The target is a bacterial DNA alkylation repair protein, or possibly one domain of it.

Target sequence: MTSPNDVSLVPRIEAELRRRGDPKRAEGAKRYLKSELTFVGADTRTVREAARGVIRELAPLNRAGLLALVDDLWPRGIFELRALAVELLKARCAVLLARDHRLIERLIRDSQTWAFVDFLAIQVAGPLVVRFPDLGTVLDRWAADSDFWVRRAAMLALLLPLRRGAGDFGRFSRYADGMLEEREFFIRKAIGWVLREVAKKRPKLVDAWLAPRIRRASGVTVREAVRYLPPKRREALLAARAGATGSPRRPSHVISRMTPVGS

The site was formed mostly by helices and mixed aromatic side chains with charged ones, many of them basic. The binder was a 121-residue nanobody, numbered sequentially along its chain rather than by an antibody scheme.

Starting binder sequence: QVQLVESGGGLVQAGGSLRLSCAASGFTFDYNNMAWYRQAPGKEREWVAAIDFDEGSTRYADSVKGRFTISRDNAKNTVYLQMNSLKPEDTAVYYCNVESMELFYDYYQYWGQGTQVTVSA

Predicted starting complex, target first:
């Protein structure tokens, strides 16, 4: 029997995060992420400590317990509780089933910020697809979605095996080629990010993929993709892009977007 | 570790121009929002200009709008502040500020040591 001063687990965690929160951190993080969520200003170490504590207190945390906890944490609209939810999903990813791609997709759509989209795609969806390869058809559907966060997630879900020199480059290639001319920064950046990580072990693969696409690829994508290529190949690809666009513009000067920074 | 090194400050006559630079190293500059702040003697630090990492959206404080231009060179991990039509009230220490997110949701703010700008009448 709990004492009169005990509270249930999630309200107790929220109170601790608020107590350890820094209002200046909360304000800055909310502005930086352009997020409508409530921020309490707890740092990542505090959130990870809370995740470890939950796992210890509820050991073993089975699938039903995990999902119930995520369903309790996420709707509260507090950034650090959502961070806790995704840390728990990562830590207990092995108990998830193939059908749980539906939960992951729902959380991605509800994230509205790259922080959770990327975490969920890379650390949760990716491992799930490795365990259940038939979920490749789910990624195919995500890559065609009208929501660019879901399209970004489809590419990032492939990242970890690709970074290790393995994985499904063919599937990534289809998604990236289909999105290559999109103007959305987060799509351009995701393509470049995955290519950059592939190039760390397979620079010739990235060179061969990018060279015929140099006219279609954005400056953002190319700059990232060439980072770990041999210097002469990097310079050649950057020069080929500049010639193909017909513009000697300095690609590093981007001034056209508005961003809220402070009040 | 992130390091921010401002340069380009100095003494200039009213109506003149200066260009400040802030070289960033240590983290993924491409995901970093960059800003300039300034602090005049006896005053609180105030925001001056900002540029977003995504396609370089820019914003300016009303007091500098039309006179100052912020820009960035991602290849050099450097942000610039072109200051034209300088006034004595622009005299301050100018600080580079970087906002970054590590490990998906791990927010950090970084500050340079500042560079002095002095505008004589």
């Amino acid at each position: 029997m709990t004492s009169p001063n005990d509270v249930s687990l999630v309200p107790r965690i929220e109170a601790e995060l608020r107590r350890r929160g820094d209002p200046k951190r909360a304000e800055g993080a909310k502005r930086y992420l352009k997020s409508e969520l409530t921020f309490v200003g707890a740092d990542t170490r505090t959130v990870r400590e809370a995740a470890r504590g939950v796992i210890r207190e509820l050991a073993p945390l089975n699938r039903a317990g995990l999902l119930a906890l995520v369903d309790d944490l996420w709707p509260r609209g507090i950034f650090e509780l959502r961070a806790l939810a995704v840390e728990l999903l990562k830590a207990r990813c092995a108990v998830l089933l193939a059908r749980d791609h539906r939960l992951i997709e729902r959380l991605i759509r509800d994230s509205q910020t790259w922080a959770f989209v990327d975490f969920l795609a890379i650390q949760v969806a990716g491992p799930l697809v490795v365990r259940f390869p038939d979920l490749g058809t789910v990624l195919d559907r995500w890559a065609a979605d009208s929501d660019f966060w879901v399209r970004r997630a489809a590419m990032l879900a492939l990242l970890l095996p690709l970074r290790r020199g393995a994985g499904d480059f063919g599937r990534f290639s289809r998604y990236a080629d289909g999105m290559l001319e999109e103007r959305e920064f987060f799509i351009r950046k995701a393509i470049g990010w995955v290519l950059r990580e592939v190039a760390k072990k397979r620079p010739k693969l990235v060179d061969a993929w990018l060279a015929p696409r140099i006219r279609r690829a954005s400056g953002v994508t190319v700059r990232e993709a060439v980072r770990y290529l041999p210097p002469k190949r990097r310079e050649a690809l950057l020069a080929a892009r500049a010639g193909a666009t017909g513009s000697p513009r300095r690609p590093s000067h981007v001034i056209s977007r508005m961003t809220p920074v402070g009040s | 570790q992130v390091q921010l090194v401002e340069s380009g400050g100095g003494l200039v006559q009213a109506g003149g121009s200066l260009r400040l630079s802030c070289a960033a190293s240590g983290f993924t500059f491409d995901y970093n929002n960059m800003a300039w702040y300034r602090q005049a003697p006896g005053k609180e630090r105030e925001w001056v200009a900002a540029i977003d990492f995504d396609e370089g959206s820019t914003r300016y404080a009303d007091s500098v709008k039309g006179r100052f231009t912020i820009s960035r060179d991602n290849a050099k991990n450097t942000v610039y502040l072109q200051m034209n039509s300088l006034k004595p009230e622009d005299t301050a220490v100018y600080y580079c500020n970087v906002e970054s997110m590590e490990l998906f949701y791990d927010y950090y703010q970084y500050w340079g040591q500042g560079t002095q700008v002095t505008v004589s009448a």

All structures and effects on binding described here came from computation, not experiment. Every mutation was made in the binder.

## Step 1

With S to G at position 57 and L to M at position 103, the binder was predicted to match the starting design. Position 57, in CDR2, had no stable contact as either residue, and position 103, in CDR3, only grazed the target's R48 both times. The pose moved, but the mutations brought no clear benefit and were not kept.

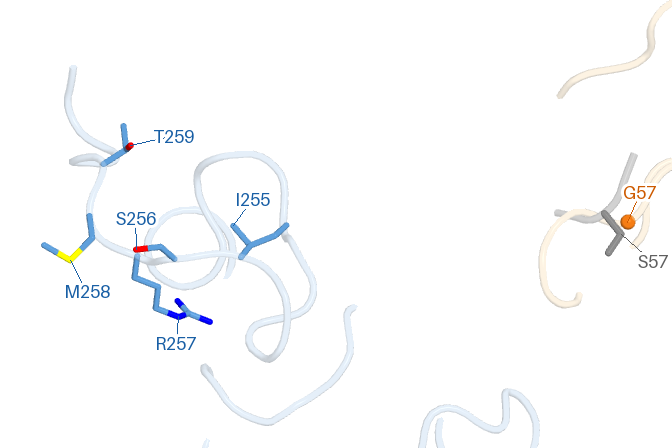
S to G at position 57 near target residues I255 to T259, with the old side chain in gray, the new one in orange and the target in blue. Only one of the repeated predictions is pictured each time, with dashes for its possible hydrogen bonds; a bond that most other predictions lack is treated as absent in the text.

## Step 2

With F to G at position 53, D to G at position 54 and Y to D at position 105, predicted binding came out far weaker than for the starting design. No reliable pose was found. In CDR2, F53 had rested against the target's Y32, W114, F185 and F186, and D54 had paired with its K34. In CDR3, Y105 had packed against target residues T44, F79, A83, E87 and F119, hydrogen bonding to E87. Removing both rings and placing an acid near E87 were plausible causes, though not separable ones.

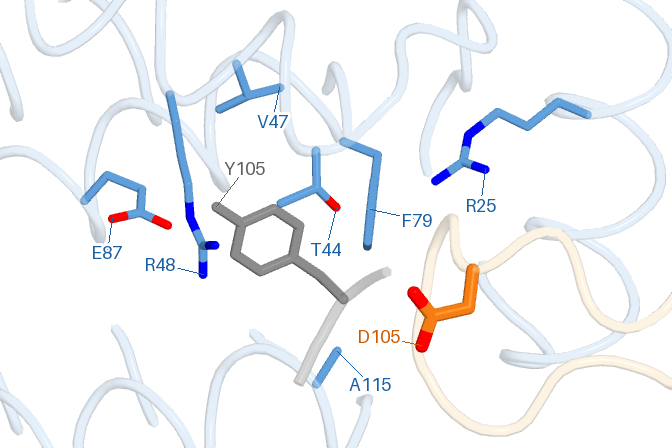
Y to D at position 105, overlaid on the earlier pose, with target residues including T44, F79 and E87.

## Step 3

For the variant with D to Q at position 30 and D to E at position 54, predicted affinity decreased sharply. It could not be placed with confidence. D30, in CDR1, had formed salt bridges with the target's K189 and R227, which neutral glutamine cannot do. Glutamate kept the charge that had paired position 54 with the target's K34, so position 30 seemed the likelier cause.

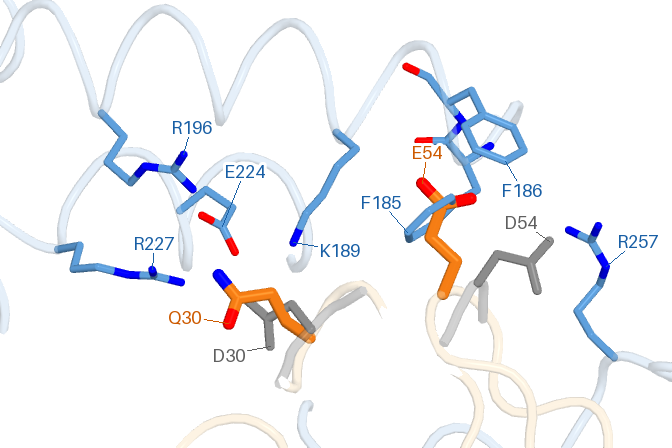
D to Q at position 30 and D to E at position 54, overlaid on the earlier pose, with target residues including F185, K189 and R227.

## Step 4

Modelled binding strength for the variant with E to M at position 99 seemed far lower than for the starting design. No dependable pose emerged. E99, in CDR3, had made a salt bridge with the target's R31 while lying against its Y32. Methionine offers similar length without the charge, suggesting that the ion pair mattered.

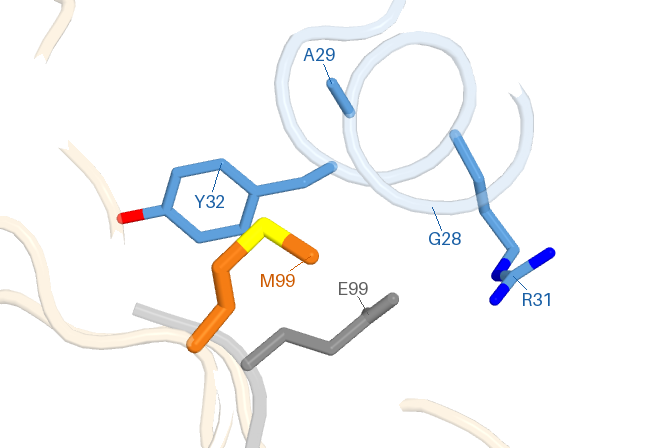
E to M at position 99, with target residues G28, A29, R31 and Y32.

## Step 5

The binder with Y to E at position 31, T to I at position 58 and Y to F at position 107 was predicted to fall far short of the starting design. Its placement was uncertain. Y31, in CDR1, had packed on the target's K189 and made a backbone hydrogen bond to its Y32, while T58 had no lasting contact. Y107, in CDR3, had covered target residues R25, G28, A29 and Y32. Exchanging a ring for an acid at position 31 was the most drastic change, but its effect was not isolated.

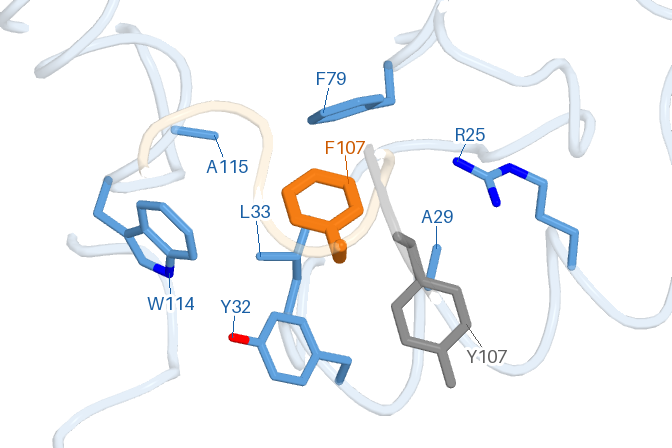
Y to F at position 107, with target residues including R25, A29 and Y32.

## Step 6

With F to L at position 104, predicted binding came out weaker than for the starting design. Leucine touched the same target residues as phenylalanine: D118, F119, I122 and Q123. The pose shifted, and the binder's M101 gained a backbone hydrogen bond to the target's Y32. The contacts did not explain the decline, although a broad ring may have covered this patch better.

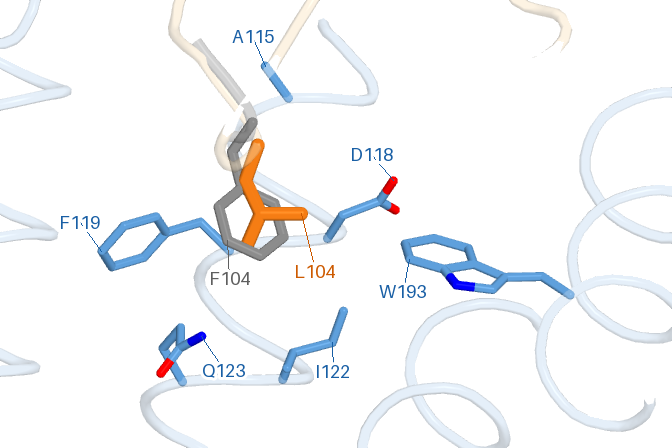
F to L at position 104, with target residues including D118, F119, I122 and Q123.

## Step 7

The computed affinity of the variant with M to F at position 101 decreased. Methionine, in CDR3, had packed against the target's Y32 and L33, and phenylalanine also reached A29 and W114. Wider contact therefore did not help, perhaps because a rigid ring fitted less comfortably than a flexible chain.

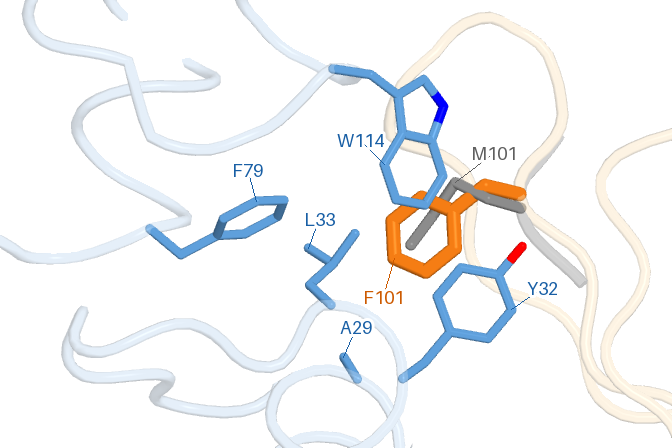
M to F at position 101, with target residues including A29, Y32, L33 and W114.

## Step 8

Predicted binding strength with E to T at position 99 was far below that of the starting design. The model gave no trustworthy pose. Threonine is polar, but short and unable to form a salt bridge with the target's R31. Together with the methionine result, this pointed to a need for negative charge here.

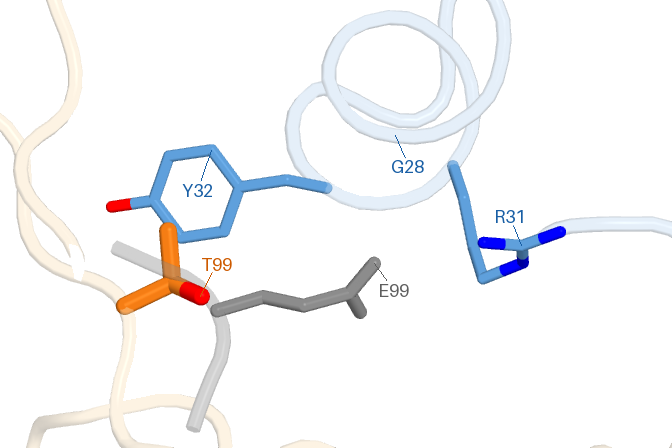
E to T at position 99, with target residues G28, R31 and Y32.

## Step 9

The binder with N to D at position 33 and E to S at position 55 was predicted to underperform the starting design by a wide margin. Its pose was unresolved. N33, in CDR1, had lain against the target's Y32, whereas E55, in CDR2, had no regular partner. A charge beside that ring may have been costly to bury, but the mutations were not tested separately.

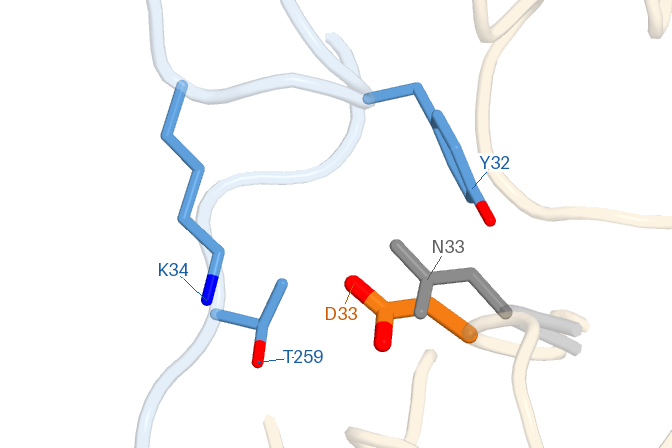
N to D at position 33, overlaid on the earlier pose, with target residues Y32, K34 and T259.

## Step 10

With D to E at position 54, E to D at position 55 and S to A at position 100, predicted binding came out stronger than for the starting design. The longer E54 kept the salt bridge to the target's K34 and extended its packing from F185 to F186, despite nearing the like-charged E184. Position 55 remained free, and position 100 still only brushed the target's Y32. The added reach may have helped, though credit could not be assigned. Tolerance of E54 also cast further suspicion on the position 30 mutation in step 3. All three mutations were carried forward.

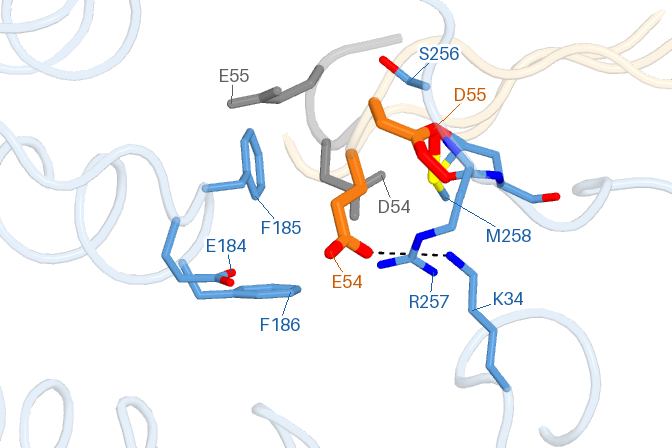
D to E at position 54 and E to D at position 55, with target residues including K34, E184, F185 and F186.

## Step 11

The predicted affinity of the variant with N to P at position 32 increased over the best design so far. Neither residue made stable contact with the target, but the pose shifted. Proline restricts the backbone and may have held CDR1 in a favorable shape. The mutation was retained.

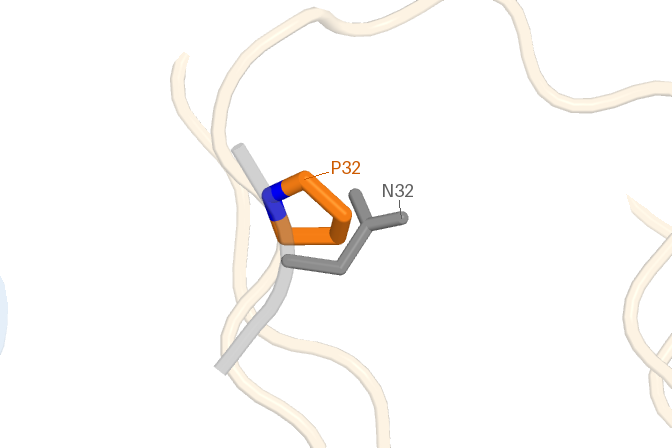
N to P at position 32, with no target residue close enough to be drawn.

## Step 12

With F to Y at position 27 and L to P at position 103, modelled binding strength seemed higher than for the best design so far. Position 27, in CDR1, remained without a partner, and P103 gave up the faint contact with the target's R48. Nearby, the binder's M101 gained packing on the target's F79 and a backbone hydrogen bond to W114, while the binder's Y105 reached the target's F116. Proline may have reshaped CDR3, although it was not tested alone. Both mutations were kept.

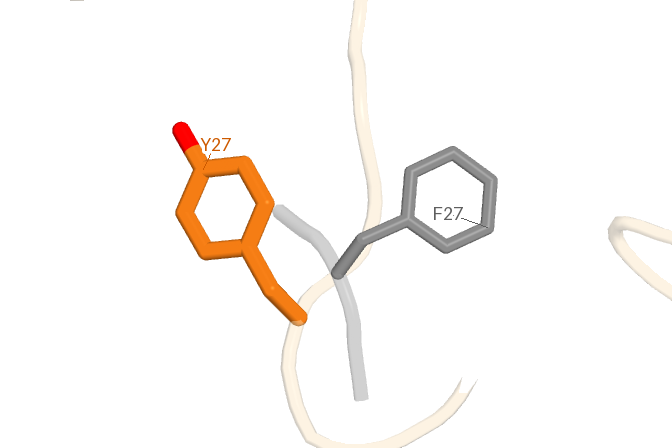
F to Y at position 27, with no target residue close enough to be drawn.

## Step 13

The binder with A to N at position 100, F to L at position 104 and Y to K at position 107 was predicted to trail the best design so far by a long way. No convincing pose was obtained. A100 had only grazed the target's Y32, and leucine at position 104 had already been unfavorable alone. Lysine replaced a packed ring with a positive charge near the target's R25, which may have compounded the loss.

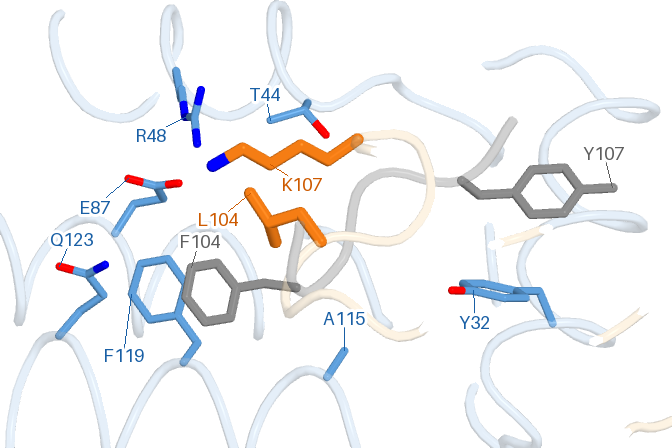
F to L at position 104 and Y to K at position 107, with target residues including Y32, F119 and Q123.

## Step 14

With D to Y at position 52, A to Q at position 100 and D to E at position 106, predicted binding came out weaker than for the best design so far. In CDR2, Y52 traded a salt bridge with the target's K34 for packing on it and a hydrogen bond to the backbone of R31. Q100 remained peripheral. In CDR3, E106 still touched the target's T44 but lost the hydrogen bond to it and the salt bridge to R25.

Elsewhere, the binder's Y37 and W47 engaged the target's R31, while its D30 and Y31 lost the target's K189 and F186, respectively. The new contacts apparently did not repay the lost ion pairs.

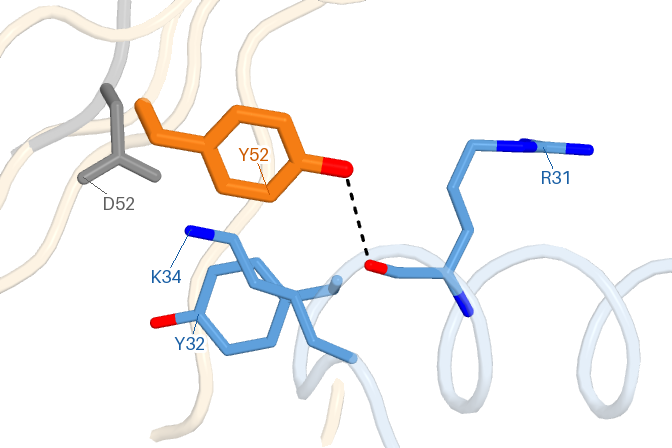
D to Y at position 52, with target residues R31, Y32 and K34.

## Step 15

For the variant with F to Y at position 53, D to L at position 55 and Y to L at position 107, predicted affinity dropped steeply from the best design so far. Y53 hydrogen bonded to the target's W114 instead of packing on it, and L55 found no partner. L107 kept target residues G28, A29 and Y32 but lost both packing and a backbone hydrogen bond with R25. The contacts gained in step 12 also vanished, although the binder's M101 now packed on W114. Poorer seating of CDR3 was a plausible explanation, but no single mutation could be blamed.

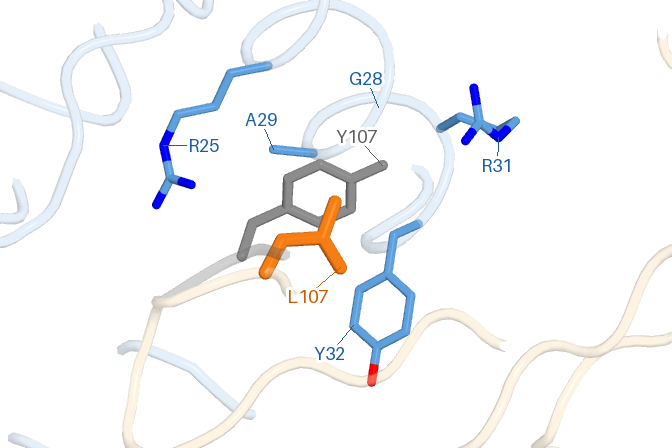
Y to L at position 107, with target residues including R25, G28, A29 and Y32.

## Final design and the target's preferences

The best design overall came from step 12 and combined the mutations of steps 10, 11 and 12. It had a confidently modelled interface and was predicted to bind far better than the starting design.

Final binder sequence: QVQLVESGGGLVQAGGSLRLSCAASGYTFDYPNMAWYRQAPGKEREWVAAIDFEDGSTRYADSVKGRFTISRDNAKNTVYLQMNSLKPEDTAVYYCNVEAMEPFYDYYQYWGQGTQVTVSA

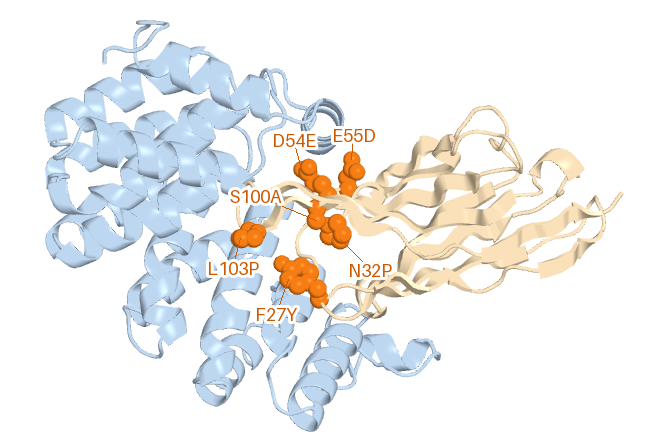
The final complex, with the target in pale blue, the binder in pale orange and side chains that differ from the start as orange spheres.

The predictions favored acidic binder residues facing the target's basic ones. In the final model, D30 paired with K189 and R196, D52 with K34, E99 with R31 and D106 with R25. Only E99 was tested in isolation. The binder's E54 packed on the target's F185 and F186 but no longer paired with K34.

They also favored aromatic binder residues: Y31 and F53 against the target's W114, F185 and F186, F104 against F119 and I122, Y105 between F79 and E87, and Y107 across R25 to Y32. Flexible methionine suited position 101, beside the target's Y32. Proline was favored at position 32 and, alongside tyrosine at 27, at position 103, possibly by shaping the loops.

The changes to avoid, by these predictions, were removing the charge at position 99, leucine at 104 and phenylalanine at 101. On the less direct evidence of combined mutations, so were disturbing the other salt bridges, adding charge at position 33 and replacing the remaining interface rings.